# Side-chain changes at a nanobody interface with OBP17

The target is odorant binding protein OBP17 from Cecidomyiini.

Target sequence: MNGMKGLLIFAVLLNCFNGIYSSLSVEELTQMMTSFRVQCQAQTGASDDLIDGINVGQFPRDQNLMCYINCLLTMMRMIRKGKFNSELAVKNINMFLPEFMREEWLRGVAACKDHGEDIVDQCERIYSKIECFSRNNEHFIFP

Starting nanobody, numbered sequentially: DVQLQASGGGSVQAGGSLRLSCVASQNLLSIFRMGWYRQVPGSQRERVALIHKSATNYAGSVEGRFTISRDNAKNSIYLQMNNLKPEDSAVYYCRAFYNGLYWGQGTQVTVSS

Predicted structure:
Amino acid sequence: MNGMKGLLIFAVLLNCFNGIYSSLSVEELTQMMTSFRVQCQAQTGASDDLIDGINVGQFPRDQNLMCYINCLLTMMRMIRKGKFNSELAVKNINMFLPEFMREEWLRGVAACKDHGEDIVDQCERIYSKIECFSRNNEHFIFP
Amino acid sequence: DVQLQASGGGSVQAGGSLRLSCVASQNLLSIFRMGWYRQVPGSQRERVALIHKSATNYAGSVEGRFTISRDNAKNSIYLQMNNLKPEDSAVYYCRAFYNGLYWGQGTQVTVSS
């Protein structure tokens, strides 16, 4: 683990231990998500244009983009054993997300947790859920 | 607090053009998803166009006729509306999506036959 990246991840974990009552600030969330974007773009080759399109509701079936989204959710600890884990997602939303975002994000999880379960490819399955999630969350934004 | 100020509405004949502007009180455009919405009395606001960085998306009813754009130096987004139709008549609002919902005051667009 790189020293700077490890320190950021370690700081997030320390917030969990020291004060289960503190969430990430918008600045801290942005810095963490920017780090995840760098790592996930490097792993998948997803283009900037396609990634930015997610935030305006564009969901093309590009394999690199779909696996980029899967990579992001894995880093956000919302995937277990290759599947979206709604209990883990709810826990992390309540612990880390800024409070003003939580209600809509939790509503999105509840609406979309079973979406696309028949899809075999993991990247495509996760991507389908995130597309569903984007339609159920006005504060939807991905790095 | 973020303040958004929309302007550029008016009356125009069908087939005409208008350009709406929305100025933000802070430098938000490089970070925030922003958009244009419109509302006819008695209806919910409907999404017209979204922009985030260089990415855009349009409602089907306006695609090919409307263009959303931004100017970071002026903290502004714009909506160029071409080939206007009577059904485009509405109050138009700009919106920013950051740590809350931020709406500009609306600007009236009226398109006559």
């Amino acid at each position: 683990m790189n020293g700077m990246k490890g320190l950021l991840i370690f700081a997030v974990l320390l917030n969990c231990f020291n004060g289960i009552y503190s969430s990430l600030s918008v600045e801290e969330l942005t810095q963490m998500m920017t780090s995840f974007r760098v790592q996930c773009q490097a792993q998948t080759g997803a283009s900037d244009d396609l990634i930015d399109g997610i935030n305006v509701g564009q969901f093309p079936r590009d394999q690199n983009l779909m696996c980029y989204i899967n990579c992001l959710l894995t880093m956000m600890r919302m995937i277990r054993k290759g599947k979206f884990n709604s209990e883990l997602a709810v826990k992390n939303i309540n612990m880390f997300l800024p409070e003003f975002m939580r209600e809509e994000w939790l509503r999105g999880v509840a609406a979309c947790k079973d979406h696309g379960e028949d899809i075999v490819d993991q990247c495509e399955r996760i991507y389908s859920k995130i597309e569903c999630f984007s339609r159920n969350n006005e504060h939807f934004i991905f790095p | 607090d973020v303040q958004l100020q929309a302007s550029g509405g008016g009356s125009v004949q069908a087939g005409g053009s208008l350009r709406l502007s929305c100025v933000a009180s802070q430098n938000l455009l490089s970070i925030f998803r922003m958009g244009w919405y419109r509302q006819v009395p008695g209806s919910q606001r409907e999404r017209v166009a979204l922009i985030h960085k260089s990415a855009t998306n349009y409602a089907g009813s306006v695609e090919g006729r409307f263009t959303i754009s931004r100017d970071n130096a002026k903290n502004s987004i714009y909506l160029q509306m071409n080939n206007l139709k009577p059904e485009d008549s509405a109050v138009y609002y700009c919106r920013a999506f950051y740590n809350g919902l931020y709406w500009g005051q609306g600007t009236q667009v009226t398109v006559s036959s």

All structures and binding outcomes here are computed predictions, not measurements.

## CDR1 and CDR2

Round 1 changes binder isoleucine 31, which grazes target Ile141, to serine. Should this change be adopted, the target is predicted to be held more tightly. Serine makes the same marginal contact, so the contacts do not explain the gain. Ser31 enters the working design.

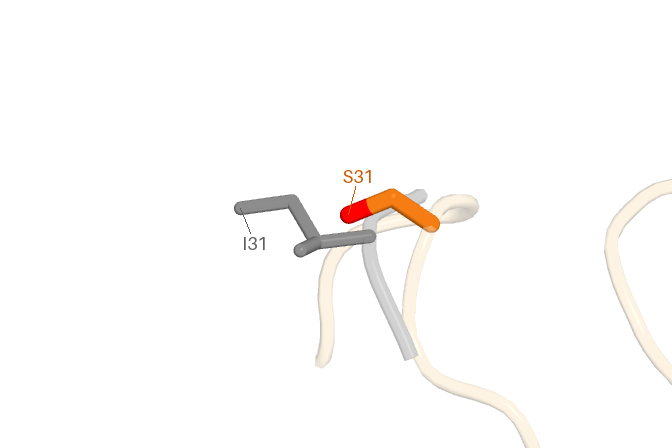
Isoleucine 31 to serine, with the old side chain gray and the new one orange; target residues, blue in close-ups, are too distant to appear. Only one of the repeated predictions is pictured each time, with dashes for its possible hydrogen bonds; the text goes by what most predictions agree on, which may be fewer bonds.

Round 2 changes lysine 53 to tyrosine and asparagine 57 to glutamate. Lys53 forms a salt bridge with target Asp52, near target Arg37, while Asn57 rests against target Val56 and hydrogen-bonds to its backbone. The pair reads as a large loss for predicted binding and is dropped. The variant cannot be placed reliably, but losing the bridge while adding negative charge is a plausible cause.

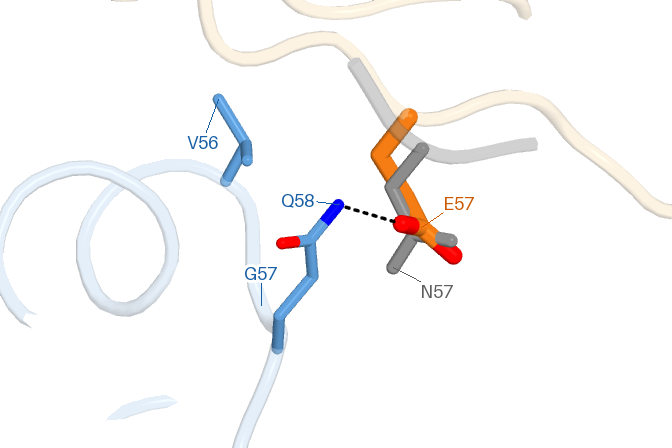
Asparagine 57 to glutamate, beside target Val56, Gly57 and Gln58.

Round 3 changes threonine 56, whose backbone bonds to target Gln58, to tryptophan, and asparagine 57, the partner of target Val56, to phenylalanine. The modelled complex is less tight than that of the working design, which stands. Trp56 keeps the backbone bond. Phe57 still meets target Val56, but its ring cannot donate a hydrogen bond, which may account for the loss.

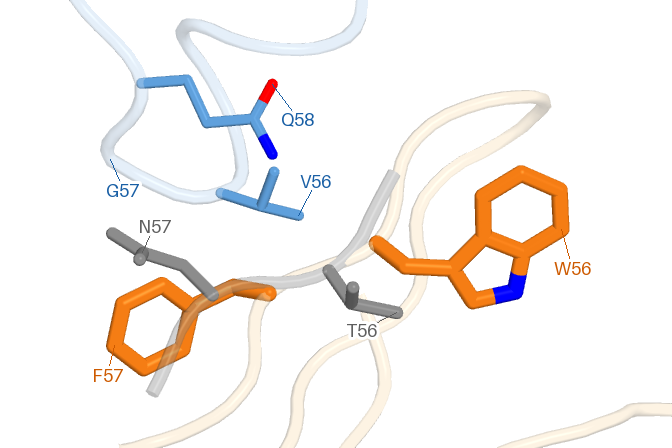
Threonine 56 to tryptophan and asparagine 57 to phenylalanine, with target Val56, Gly57 and Gln58.

## CDR3 and its neighbouring loops

Round 4 changes serine 54 to alanine, phenylalanine 97 to isoleucine and glycine 100 to leucine. Ser54 skims target Asp49, Phe97 lies against target Phe100, His139 and Ile141, and Gly100 brushes target Phe100. With these changes, the target is expected to be held far more weakly, and none is kept. Ala54 has no stable partner, Ile97 leaves target Phe100, and Leu100 meets that ring and target His139. Binder Arg33 loses hydrogen bonds and Arg95 its salt bridge to target Glu138, suggesting that the repacked loop disturbs nearby polar contacts.

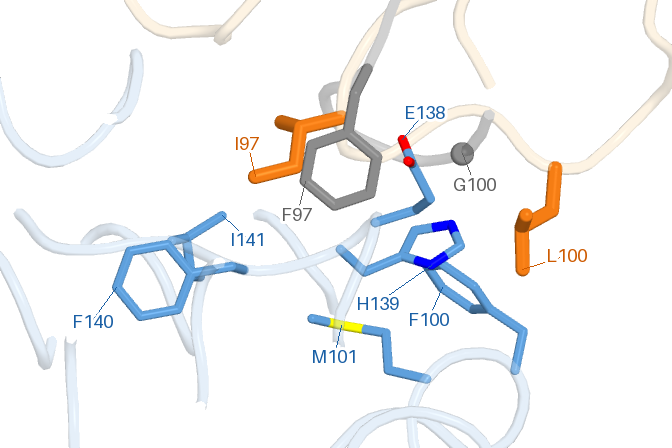
Phenylalanine 97 to isoleucine and glycine 100 to leucine, near target Phe100, Glu138, His139 and Ile141.

Round 5 changes phenylalanine 32, which has no lasting contact, to tyrosine, and tyrosine 98, which grazes target Val26 and Phe100, to asparagine. The pair amounts to a gain for predicted binding and is carried forward. Tyr32 just reaches target Thr30, and Asn98 remains peripheral. A new salt bridge from binder Arg47 to target Glu138 may contribute, since the changed residues' own contacts explain little.

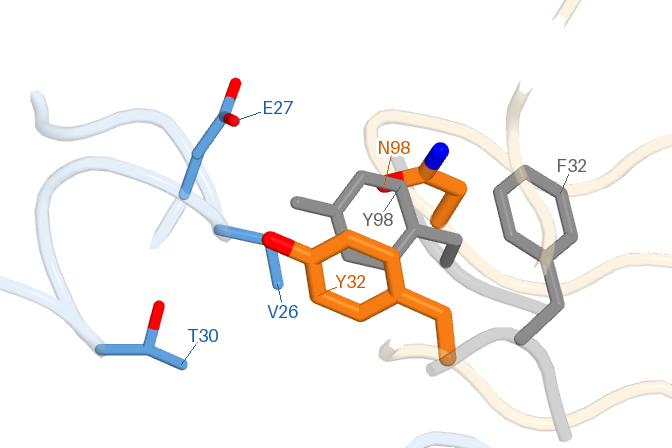
Phenylalanine 32 to tyrosine and tyrosine 98 to asparagine, with target Val26, Glu27 and Thr30.

Round 6 changes asparagines 57 and 99 to aspartate. They hydrogen-bond to the backbones of target Val56 and Val26, respectively. The variant is computed to bind far less tightly than the working design and is discarded. Asp57 retains only its packing, Asp99 disengages, and the Arg47 bridge disappears. Both sites probably suit an amide, which can donate to a backbone carbonyl as a carboxylate cannot.

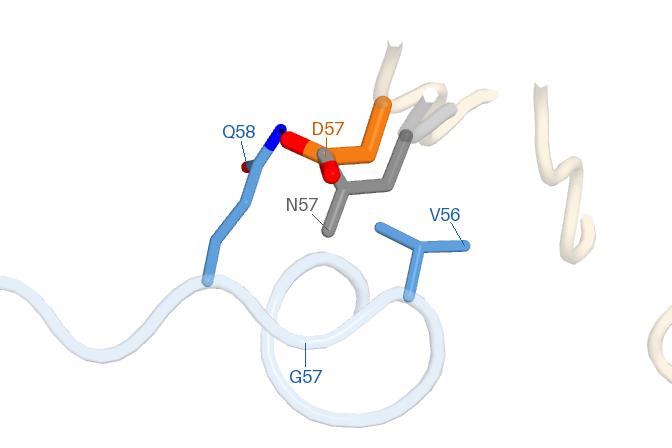
Asparagine 57 to aspartate, beside target Val56, Gly57 and Gln58.

Round 7 changes arginine 33 to histidine, alanine 55 to threonine and arginine 95 to methionine. Arg33 bonds to the backbones of target Asn55, Glu138 and Phe140, Ala55 touches target Asp52, and Arg95 pairs with target Glu138. Were these changes adopted, the predicted hold on the target would be far weaker, so the working design stands. No dependable pose emerges. Removing both arginines probably dismantles the polar network, although no single change can be blamed.

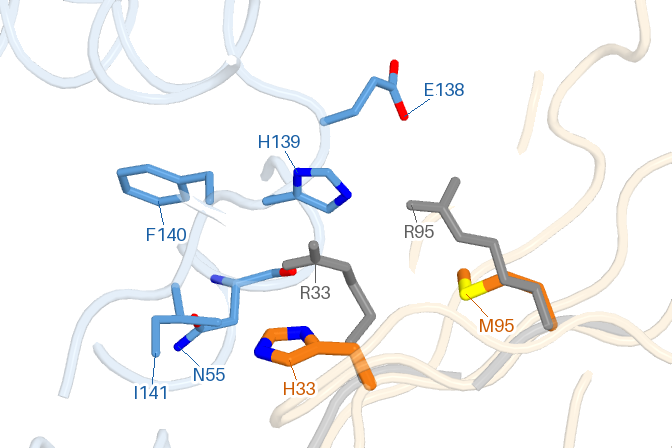
Arginine 33 to histidine and arginine 95 to methionine, laid onto the earlier pose beside target Asn55 and Glu138 through Ile141.

Round 8 changes threonine 56, backbone-bonded to target Gln58, to isoleucine, and glycine 100, at the edge of target Phe100, to aspartate. This registers as a large loss for modelled binding and is set aside. Ile56 preserves the backbone bond, Asp100 finds no steady partner, and the pose shifts. The loop may need glycine's small size or flexibility.

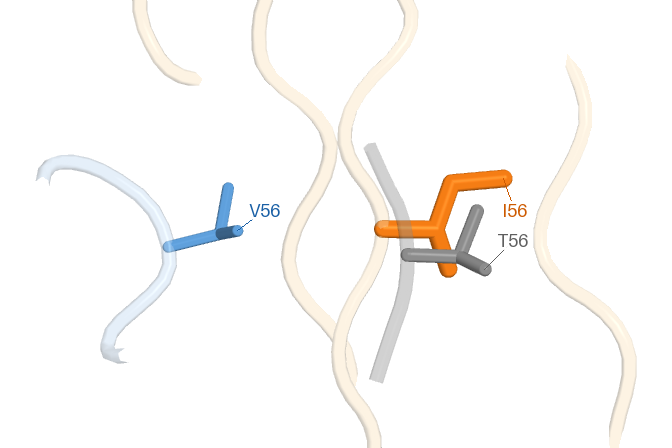
Binder threonine 56 to isoleucine, next to target Val56.

Round 9 changes phenylalanine 97 and asparagine 99 to tyrosine. Phe97 contacts target Phe100, Met101, His139 and Ile141, while Asn99 bonds to the backbone of target Val26. The predicted complex is less tight than the working design's, and neither change is retained. Tyr97 bonds to the backbone of target His139, and Tyr99 spreads over target Leu29, Thr30, Met33, Met101 and Ile141. However, binder Arg33 and Arg95 both lose their links to target Glu138, which may outweigh the added packing.

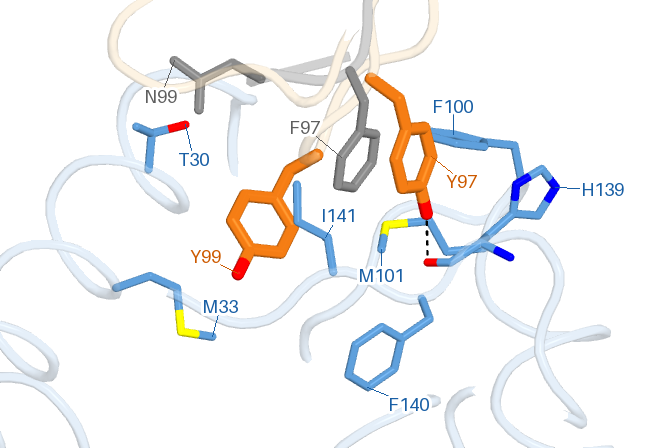
Phenylalanine 97 and asparagine 99 to tyrosine, with the old binder laid onto the new pose near target Thr30, Met33, Phe100 and His139.

Round 10 changes leucine 50, which rests on target Val56, to valine, and phenylalanine 97, on the patch around target Phe100, to leucine. With both in place, the target is predicted to be held more tightly, and they join the working design. Val50 keeps its contact, Leu97 retains only target Phe100, and the Arg47 bridge is lost. These contacts do not explain the gain, though smaller side chains may let neighbouring loops settle better.

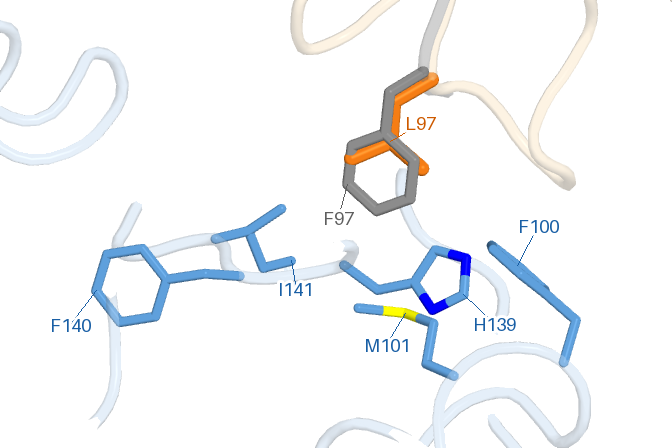
Phenylalanine 97 to leucine, with target Phe100, Met101 and His139 through Ile141.

## Around the target's C-terminal segment

Round 11 changes arginine 33, bonded to the backbones of target Asn55, Glu138 and Phe140, to lysine, and valine 50, against target Val56, to threonine. The result is a large loss for computed binding, and both are rejected. Lys33 misses target Glu138, and the more polar Thr50 scarcely reaches the valine. Binder Tyr32 also loses contacts it now makes with target Asn55 and Ile141. Charge alone may not replace arginine's branched array of donors.

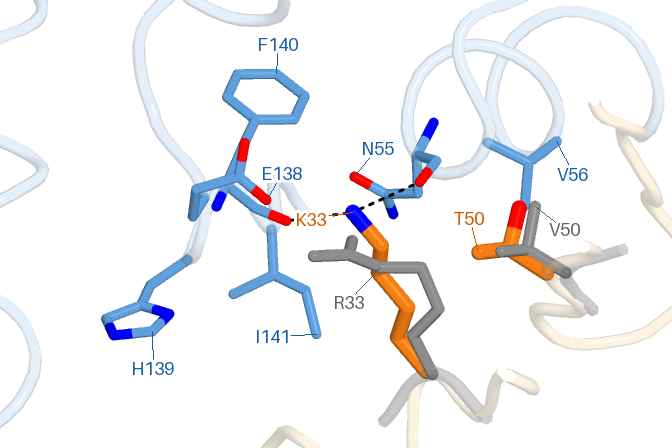
Arginine 33 to lysine and valine 50 to threonine, with target Asn55, Val56 and Glu138 through Ile141.

Round 12 changes leucine 101, in faint contact with target Phe100 and His139, to aspartate. The variant is predicted to bind less tightly than the working design and is not adopted. Asp101 lies against target His139 and hydrogen-bonds to it, but binder Tyr32 lets go of target Asn55 and Ile141. That trade appears unfavorable.

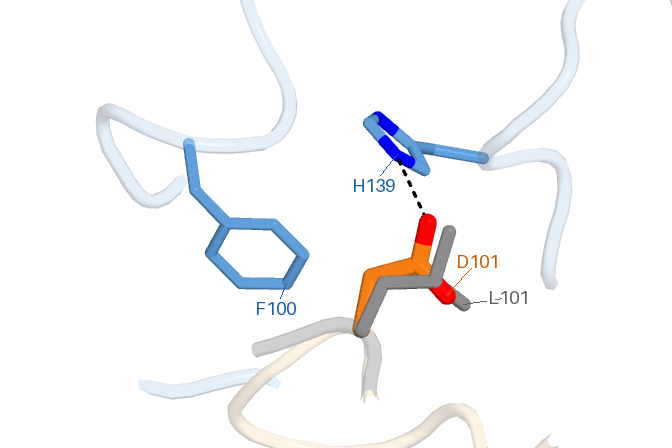
Leucine 101 to aspartate, beside target Phe100 and His139.

Round 13 changes tyrosine 32 to phenylalanine, valine 50 to leucine and asparagine 98 to tyrosine. Tyr32 sits among target Val26, Asn55, Ile141 and Pro143, hydrogen-bonding to Asn55 and the backbone of target Phe142. Val50 meets target Val56, and Asn98 grazes target Val26 and Phe100. Should these reversions be adopted, a weaker hold is expected, so they are dropped. Leu50 and Tyr98 keep the same contacts, whereas Phe32 has no stable ones, suggesting that the hydroxyl anchors the ring.

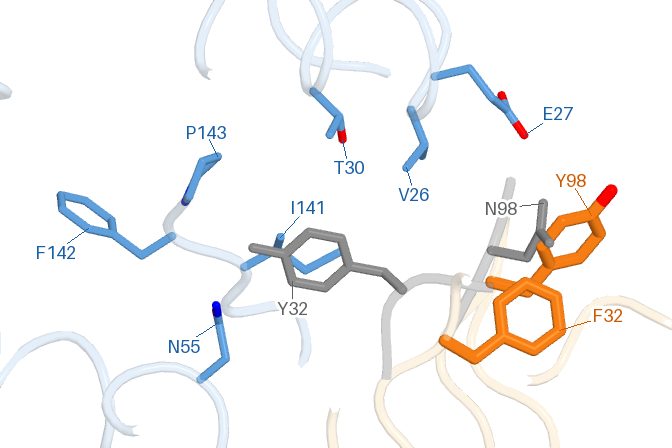
Tyrosine 32 to phenylalanine and asparagine 98 to tyrosine, near target Val26, Asn55 and Ile141 through Pro143.

Round 14 changes leucine 97 to phenylalanine and glycine 100 to valine. Leu97 leans on target Phe100, which Gly100 only brushes. The pair reads as a large loss for predicted binding and is not kept. Phe97 adds target Met101 and His139, Val100 remains marginal, and binder Tyr32 separates from target Asn55 and Ile141. Extra bulk in CDR3 may unseat CDR1.

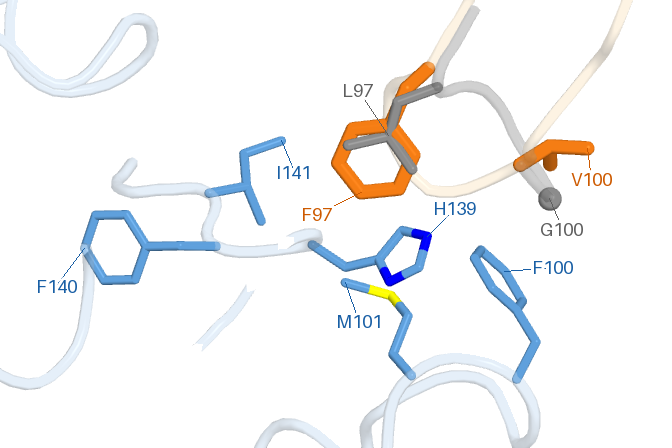
Leucine 97 to phenylalanine and glycine 100 to valine, near target Phe100, Met101 and His139.

Round 15 changes serine 31 and threonine 56 to isoleucine, and leucine 101 to aspartate. Ser31 has no steady partner, Thr56 bonds through its backbone to target Gln58, and Leu101 skims target Phe100 and His139. The modelled complex is tighter than the working design's, and all three are carried forward. Ile31 makes no stable contact, and Ile56 keeps the backbone bond. Asp101 bonds to target His139, this time with binder Tyr32 still on target Asn55 and Ile141. That may explain the contrast with round 12, although bonds to the backbones of target Phe142 and Glu138 are lost. The gain belongs to the combination.

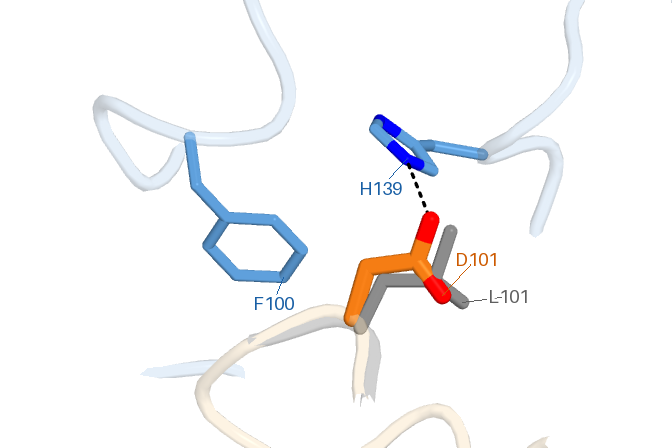
Leucine 101 to aspartate, with target Phe100 and His139.

Round 16 changes isoleucine 51 and glycine 100 to leucine. They lightly touch target Val56 and Phe100, respectively. With this pair, the target is predicted to be held far more weakly, and the working design stands. Leu51 stays peripheral, while Leu100 presses on target Phe100 and binder Tyr32 loses target Val26 and Asn55. A side chain at binder position 100 again seems to disturb contacts elsewhere.

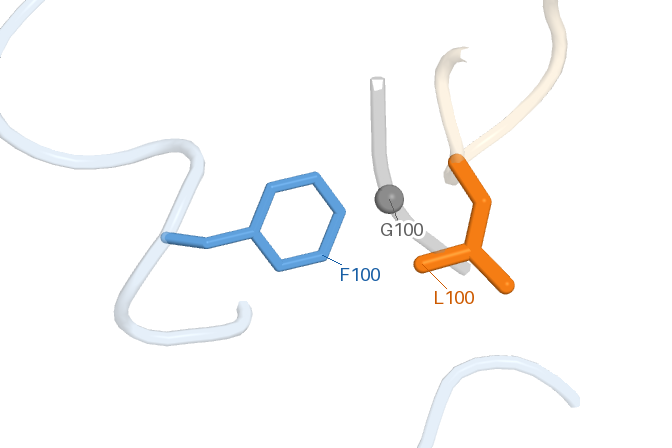
Binder glycine 100 to leucine, beside target Phe100.

## The whole interface

The best design comes from round 15, with a confidently modelled interface and far better predicted binding than the start. It differs from the start by Tyr32, Val50, Ile56, Leu97, Asn98 and Asp101.

Final sequence: DVQLQASGGGSVQAGGSLRLSCVASQNLLSIYRMGWYRQVPGSQRERVAVIHKSAINYAGSVEGRFTISRDNAKNSIYLQMNNLKPEDSAVYYCRALNNGDYWGQGTQVTVSS

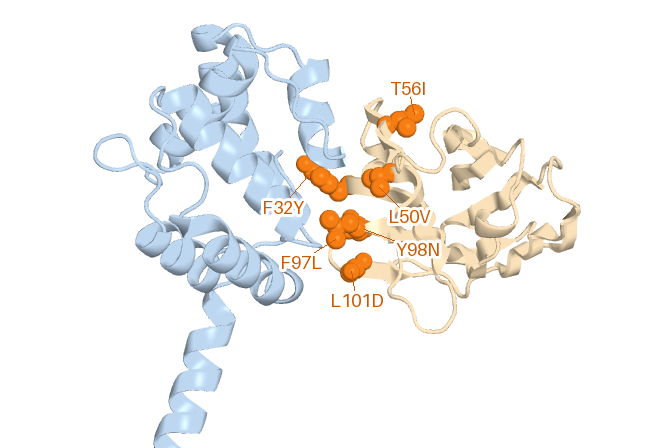
The final complex, with the target pale blue, the binder pale orange and side chains that differ from the start as orange spheres.

The predictions favor a binder that ties target Asn55 to the target's C-terminal segment. Tyrosine at 32 supplies both a ring and a hydroxyl, arginine at 33 bonds to the target backbone, and arginine at 95 pairs with target Glu138. Around them, the favored design has lysine at 53 for target Asp52, and neutral amides at 57 and 99 for backbone hydrogen bonds. Modest aliphatic side chains at 50 and 97 cover target Val56 and Phe100. Aspartate at 101 reaches target His139 but is favored only in combination.

The predictions disfavor variants with acids at binder positions 57 or 99, replacements for Arg33 or Arg95, and added CDR3 bulk that costs Tyr32 or the arginines their contacts. They also favor keeping Gly100: every variant replacing it fares far worse, although each carries other changes too.